The target is the transcription regulator PadR N-terminal domain-containing protein from Neomicrococcus.

Target sequence: MSLRYALLAILTARPKTGYDVSKGFHSSVGHVWHAPDSQVYPELRRMEQDGLLESKDIPWGTRGKKKLYSVTEAGITDFRTWLETPFDYSLTRDPLALKTAYMEWGNPQGLLTQLDEHIAFHQSLITQWSATIAGLEAQTDEILRDRLGASEEREWGLIAGYKILAYKGLVARATAEVKWAKEAKKESAKLEERFGSNISTRTATAPLRSIDEHEKG

Starting binder sequence: MLSLNREELLEMAKGYVYEDGFTTPEDMDEVLKRFREQYGDEQYEEMKKILEKVLKEFKKSLQ

The two are predicted to dock like this:
Amino acid sequence: MSLRYALLAILTARPKTGYDVSKGFHSSVGHVWHAPDSQVYPELRRMEQDGLLESKDIPWGTRGKKKLYSVTEAGITDFRTWLETPFDYSLTRDPLALKTAYMEWGNPQGLLTQLDEHIAFHQSLITQWSATIAGLEAQTDEILRDRLGASEEREWGLIAGYKILAYKGLVARATAEVKWAKEAKKESAKLEERFGSNISTRTATAPLRSIDEHEKG
Amino acid sequence: MLSLNREELLEMAKGYVYEDGFTTPEDMDEVLKRFREQYGDEQYEEMKKILEKVLKEFKKSLQ
Repeated sequence: MSLRYALLAILTARPKTGYDVSKGFHSSVGHVWHAPDSQVYPELRRMEQDGLLESKDIPWGTRGKKKLYSVTEAGITDFRTWLETPFDYSLTRDPLALKTAYMEWGNPQGLLTQLDEHIAFHQSLITQWSATIAGLEAQTDEILRDRLGASEEREWGLIAGYKILAYKGLVARATAEVKWAKEAKKESAKLEERFGSNISTRTATAPLRSIDEHEKG
Repeated sequence: MLSLNREELLEMAKGYVYEDGFTTPEDMDEVLKRFREQYGDEQYEEMKKILEKVLKEFKKSLQ
């Protein structure tokens, strides 16, 4: 179900082959909606079966043909309904937060290594998405121009504006991740400098102790 | 996704040939170049073999 709306979003620009949809998926929507590429063709076929898309074969090359998918009126209605339908938030799994919270049981060098990888990962996203934002602002982004070609010039500001707004949100989140991870490295080093020798001998089967024992000591 | 199993590769290859019309050597070069950039050398070699089989079957079905 969720892949459906990502594919509808791509196909609202113009009719596309499964290959062209897959390209758009990797270079735009995939940043906010992760799905295997292998699911694109089966999902397009299901959506056609459900009446959300229609397809036609067009001549290709000297002897071939290719299938173009187009969004139907029912597909547009379904997409608009989804855009206007509130979604529920849910708690996410955060293995880095969990590992950080309980690092007194582990080797803190592993946390520092993971924090470096976290910084590198999110910095790479910031670099990539900031370049995309620049292309959107200049209206030179290839994917944006594909959509603009199917719309009136007076609509271009609004079309680009919403893409820019979404990417800025992604950049803001990644920036916060980098900032936190850099500070976490510093704080981890301080904790280990001050307390590390007191914790490194903890065993998995430490004896149970009552709260009264701790308070009277 | 950094790794695809054989069924996934086959599904993609069928889409490329039967739905997208990639049937010439030039088409194969284009698809495989993009695929290699996305999934790496090991997956590229496997996809290349699968694509060749799918293309052979497609051409046979045209007779």

All structures and binding outcomes here are computed predictions, not measurements.

The first trial replaces E with Q at position 11, D with E at position 27 and R with E at position 34. The binder's predicted hold on the target is about the same, so the starting design remains the incumbent. The variant sits differently: Q11 lies against target Y19 and W60 instead of pairing with R45, and E34 leaves target Y19 and K23 for a salt bridge with R63. E27 loses a faint contact with target W60.

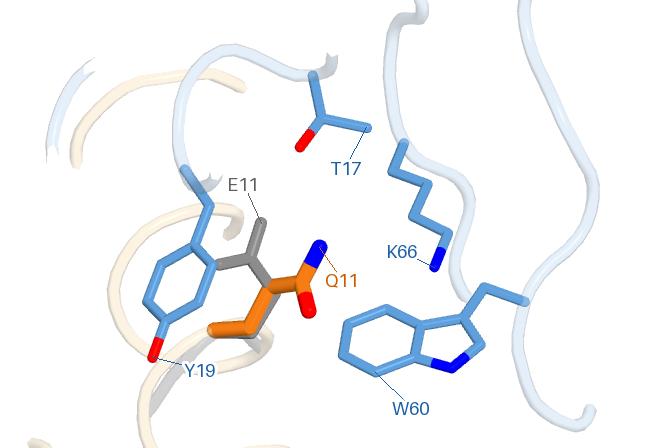
E to Q at position 11, with the old binder laid onto the new pose near target T17, Y19, W60 and K66; old side chains are gray, new ones orange and target residues blue. Here and below, any dashes link polar atoms that lie close in one sampled model; a bond that most other predictions lack is treated as absent in the text.

The variant with V to W at position 31 and R to H at position 34 is predicted to show weaker binding than the incumbent, and is dropped. Both positions, in helix 2, previously faced target Y19. The variant cannot be placed reliably, so crowding by the bulky tryptophan is only a guess.

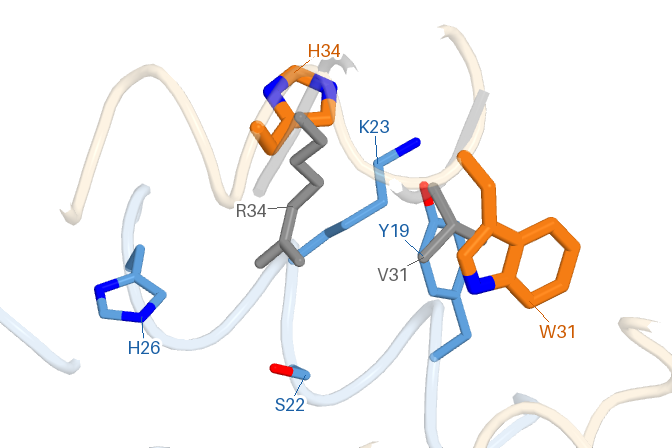
R to H at position 34 and V to W at position 31, with target Y19, S22, K23 and H26.

Binding is next assessed for R to Y at position 34 alone; the variant is predicted to bind more strongly and becomes the incumbent. Y34 keeps the arginine's partners, target Y19 and K23, while binder V31 settles against Y19. A neutral ring plausibly suits an aromatic neighbour and a lysine better than another positive charge does.

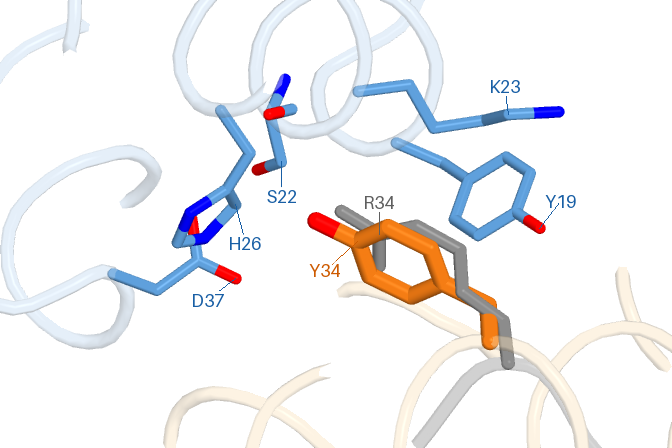
R to Y at position 34, with target Y19, S22, K23, H26 and D37.

The next replacement is Q to N at position 38. The predicted hold is looser, and Q38 stays. The shorter amide still touches target H26 but loses its hydrogen bond, suggesting that reach matters here in helix 2. Binder E30 also takes over from V31 against target Y19.

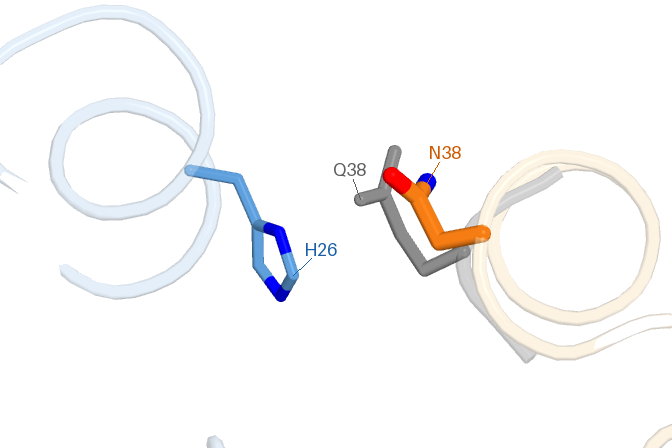
Q to N at position 38, with target H26.

With L to F at position 4, G to A at position 15 and T to E at position 24, binding is expected to be much stronger, and all three are carried forward. In the N-terminal loop, F4 covers target P36 and S38, where leucine only grazed S38. A15 in helix 1 adds a methyl against target Y41, and loop residue E24 brushes target T62 and R63. Binder Y16 gains a hydrogen bond to target D37, and Y34 reaches H26 and D37, although binder E8 and E11 lose interactions. Better surface filling is a likely explanation, but this trial cannot divide the credit.

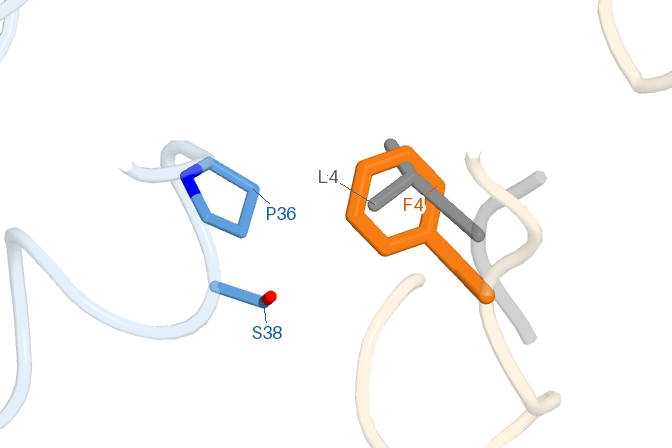
L to F at position 4, with target P36 and S38.

Binding is then assessed for E to I at position 11 with F to Y at position 58; it is predicted to be far weaker, and the incumbent stands. No dependable pose emerges. E11 had no lasting contact and F58 only skimmed target R63 and G64, so the contacts do not explain the loss.

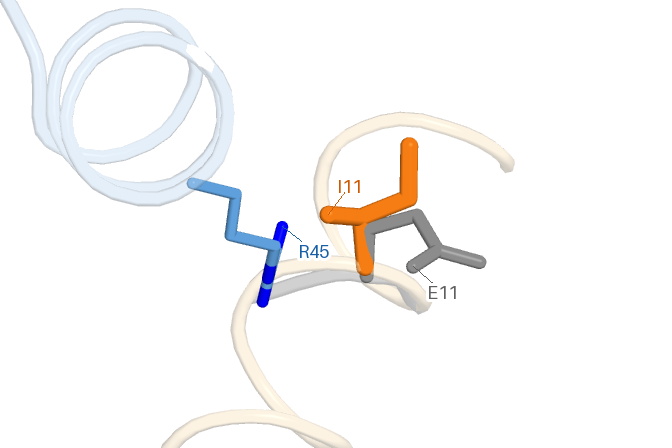
E to I at position 11, with the variant laid onto the earlier design's pose near target R45.

Two reversions follow: F to L at position 4 and E to T at position 24. The modelled hold is looser, so neither is kept. L4 makes only glancing contact with target P36 and S38, T24 has no steady partner, and binder Y16 loses its interactions with target D37 and Y41. Since A15 is still present, it evidently cannot supply the whole earlier gain.

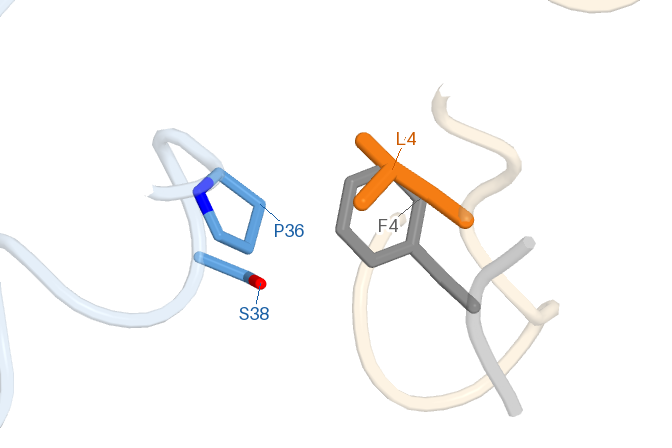
F to L at position 4, with target P36 and S38.

The variant with L to F at position 2, F to E at position 22 and Q to H at position 38 is expected to bind far more weakly, and is discarded. The binder shifts, and the three positions lose their respective partners, target P36, Y19 and H26; H38 merely brushes target T62. Exchanging the ring beside target Y19 for a charge is one possible cause.

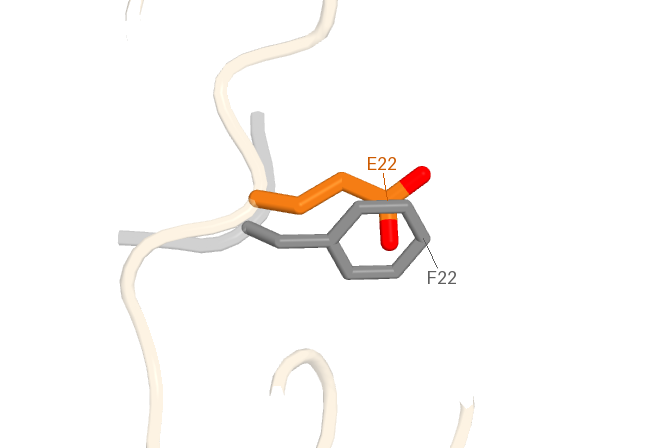
F to E at position 22, with the old binder laid onto the new pose and no target residue close enough to draw.

Next assessed are Y to K at position 18, E to D at position 30 and K to R at position 59; predicted binding is weaker, leaving the incumbent in place. Locally little changes: positions 18 and 30 still graze target K65 and Y19, and position 59 keeps a positive charge near target R63. Binder Y16 loses its hydrogen bond to target D37, and Y39 leaves P36. Adding a lysine beside target K65 may contribute through repulsion.

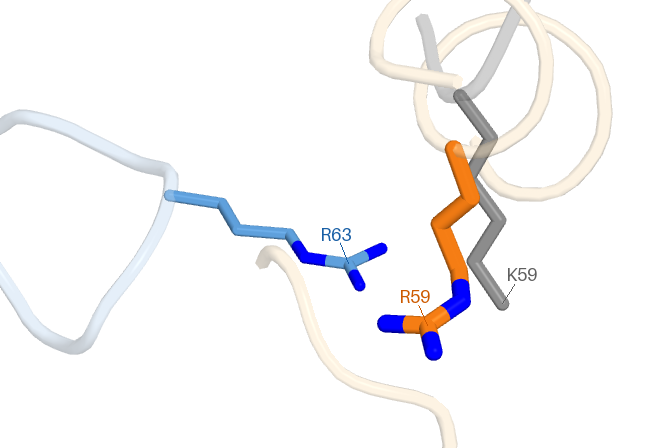
K to R at position 59, with target R63.

The next replacements are L to Y at position 2 and L to I at position 62. The predicted hold is tighter, and this variant becomes the incumbent. Y2 spreads over target A35 as well as P36, while I62 in helix 3 meets target R63 just as leucine did. The broader contact points to Y2, though the two are not tested apart.

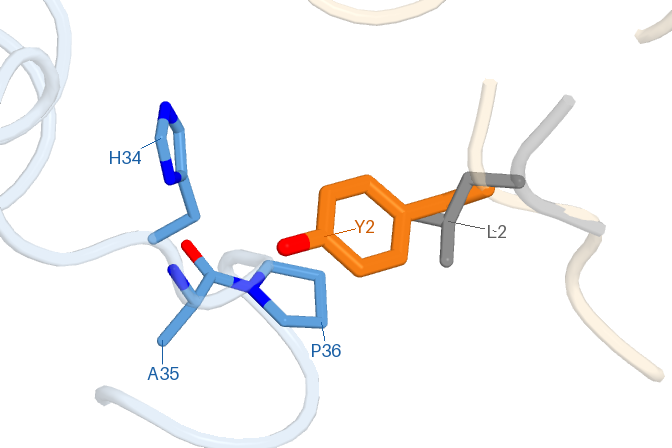
L to Y at position 2, with target H34, A35 and P36.

On its own, F to L at position 4 is expected to weaken binding, and F4 is retained. Contact with target P36 and S38 thins again. Binder Y16 loses target D37 and Y41, and Y34 loses H26, while E8 regains a hydrogen bond to target S38. This isolates the value of F4, whose ring seems to help seat the wider interface.

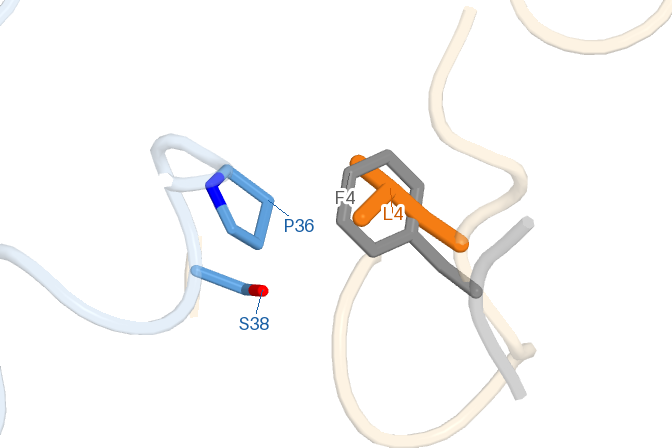
F to L at position 4, with target P36 and S38.

Binding is assessed for Y to E at position 2 with F to I at position 22; the variant is predicted to bind far less strongly and is set aside. E2 forms a hydrogen bond to target H34 and keeps P36 but leaves A35, while I22 still touches target Y19. Binder Y16 and Y34 both lose interactions with target D37. The new hydrogen bonds, here and elsewhere, apparently cannot make up for removing two rings.

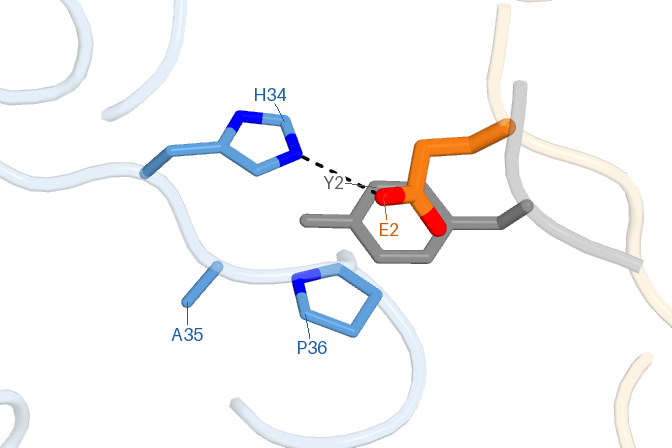
Y to E at position 2, with target H34, A35 and P36.

Now come Y to M at position 2 and I to L at position 62. The computed hold is looser, and the incumbent stays. M2 reaches target P36 but not A35, and L62 still meets target R63. This fits a preference for tyrosine's coverage, although position 62 again changes alongside it.

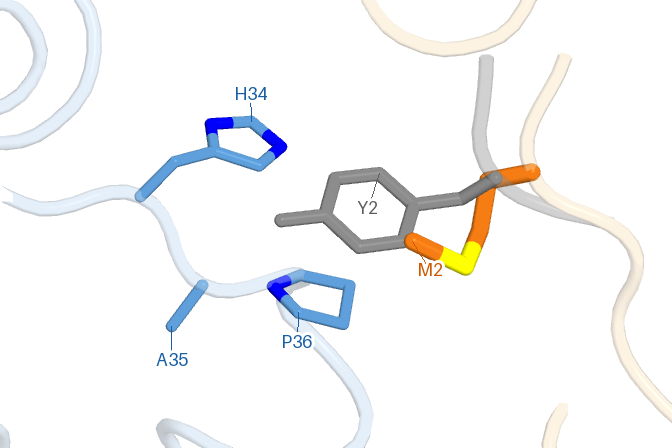
Y to M at position 2, with target H34, A35 and P36.

The variant with F to Y at position 4 is predicted to show far weaker binding, and is not kept. Y4 still lies on target P36 and S38 and adds a hydrogen bond to the D37 backbone. However, binder Y2 loses target A35, and M12 and Y16 lose their interactions with D37. Accommodating the hydroxyl seems to disturb its neighbours, so an aromatic ring alone is not enough.

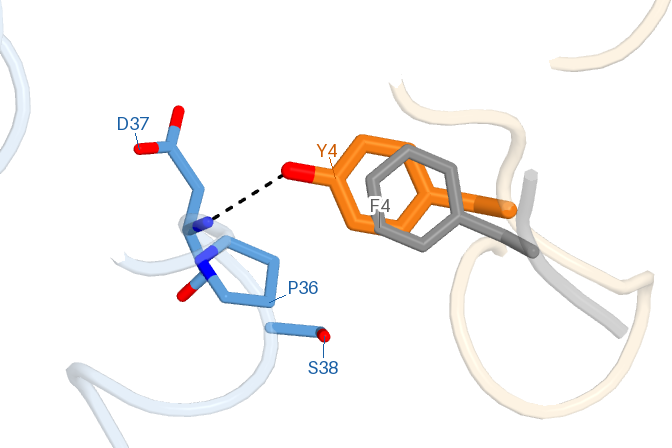
F to Y at position 4, with target P36, D37 and S38.

Binding is assessed for Y to L at position 2 with D to N at position 20; it is predicted to be far weaker, so both are dropped. The variant has no trustworthy pose. In the incumbent, D20 accepts hydrogen bonds from the backbone of target G18 and Y19 and from Y41, a role that suits a carboxylate better than an amide. Earlier designs docked with L2, making N20 the likelier cause.

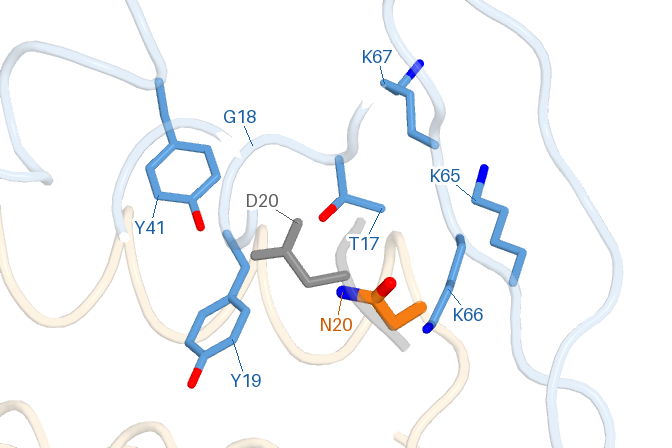
D to N at position 20, with the variant laid onto the earlier design's pose near target G18, Y19 and Y41.

The replacements in the next trial are G to Q at position 21 and E to Y at position 30. The predicted hold is far looser, and the incumbent stands. The binder moves: the backbone hydrogen bond from G21 to target K65 disappears, Q21 only skims target R45, and position 30 loses its light contact with target Y19. The loop may need a backbone shape that glycine adopts most easily.

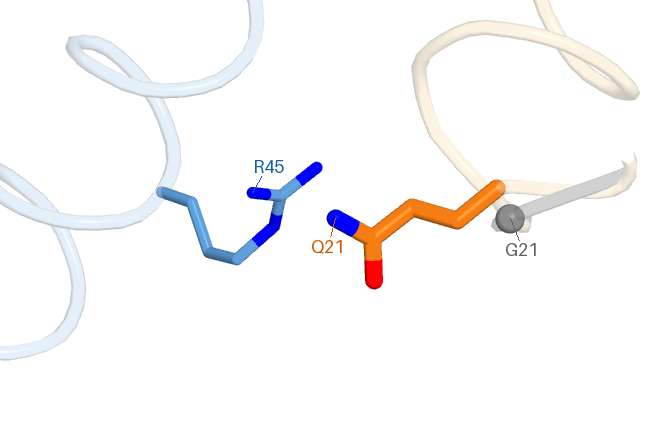
G to Q at position 21, with the old binder laid onto the new pose near target R45.

The best design overall carries Y2, F4, A15, E24, Y34 and I62. It is predicted to bind far more strongly than the start, with a confidently modelled interface.

Final binder sequence: MYSFNREELLEMAKAYVYEDGFTEPEDMDEVLKYFREQYGDEQYEEMKKILEKVLKEFKKSIQ

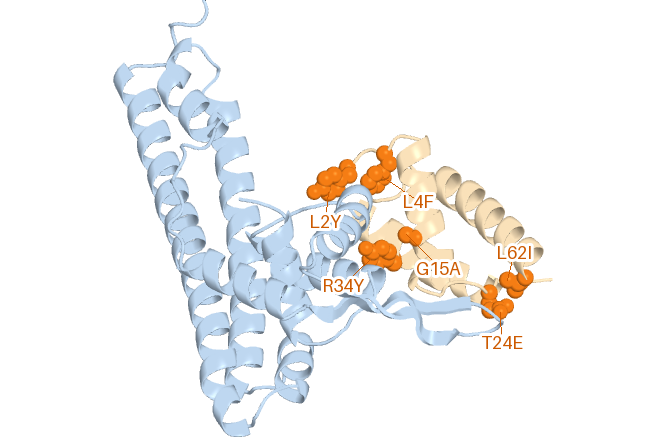
The final complex, with the target pale blue, the binder pale orange and side chains that differ from the start as orange spheres.

For this target, the predictions favor aromatic coverage around a polar anchor. The clearest preferences are binder F4 over target P36 and S38, Y34 against target Y19 and K23, and glutamine over asparagine at position 38 beside target H26. Support for Y2 over target A35 and P36, A15 against Y41 and F22 against Y19 comes only from combined replacements. The anchor appears to be binder D20 and G21, which bond to the target backbone, together with the salt bridge from E19 to target R45. Binder Y16, Y34 and Y39 all form hydrogen bonds to target D37, and several variants with weaker predicted binding lose the one from Y16.

The predictions argue against leucine or tyrosine at position 4 and, less directly, against removing the rings at positions 2 and 22, neutralising D20 or adding a side chain at position 21. They do not favor a new hydrogen bond that comes at the expense of the surrounding contacts.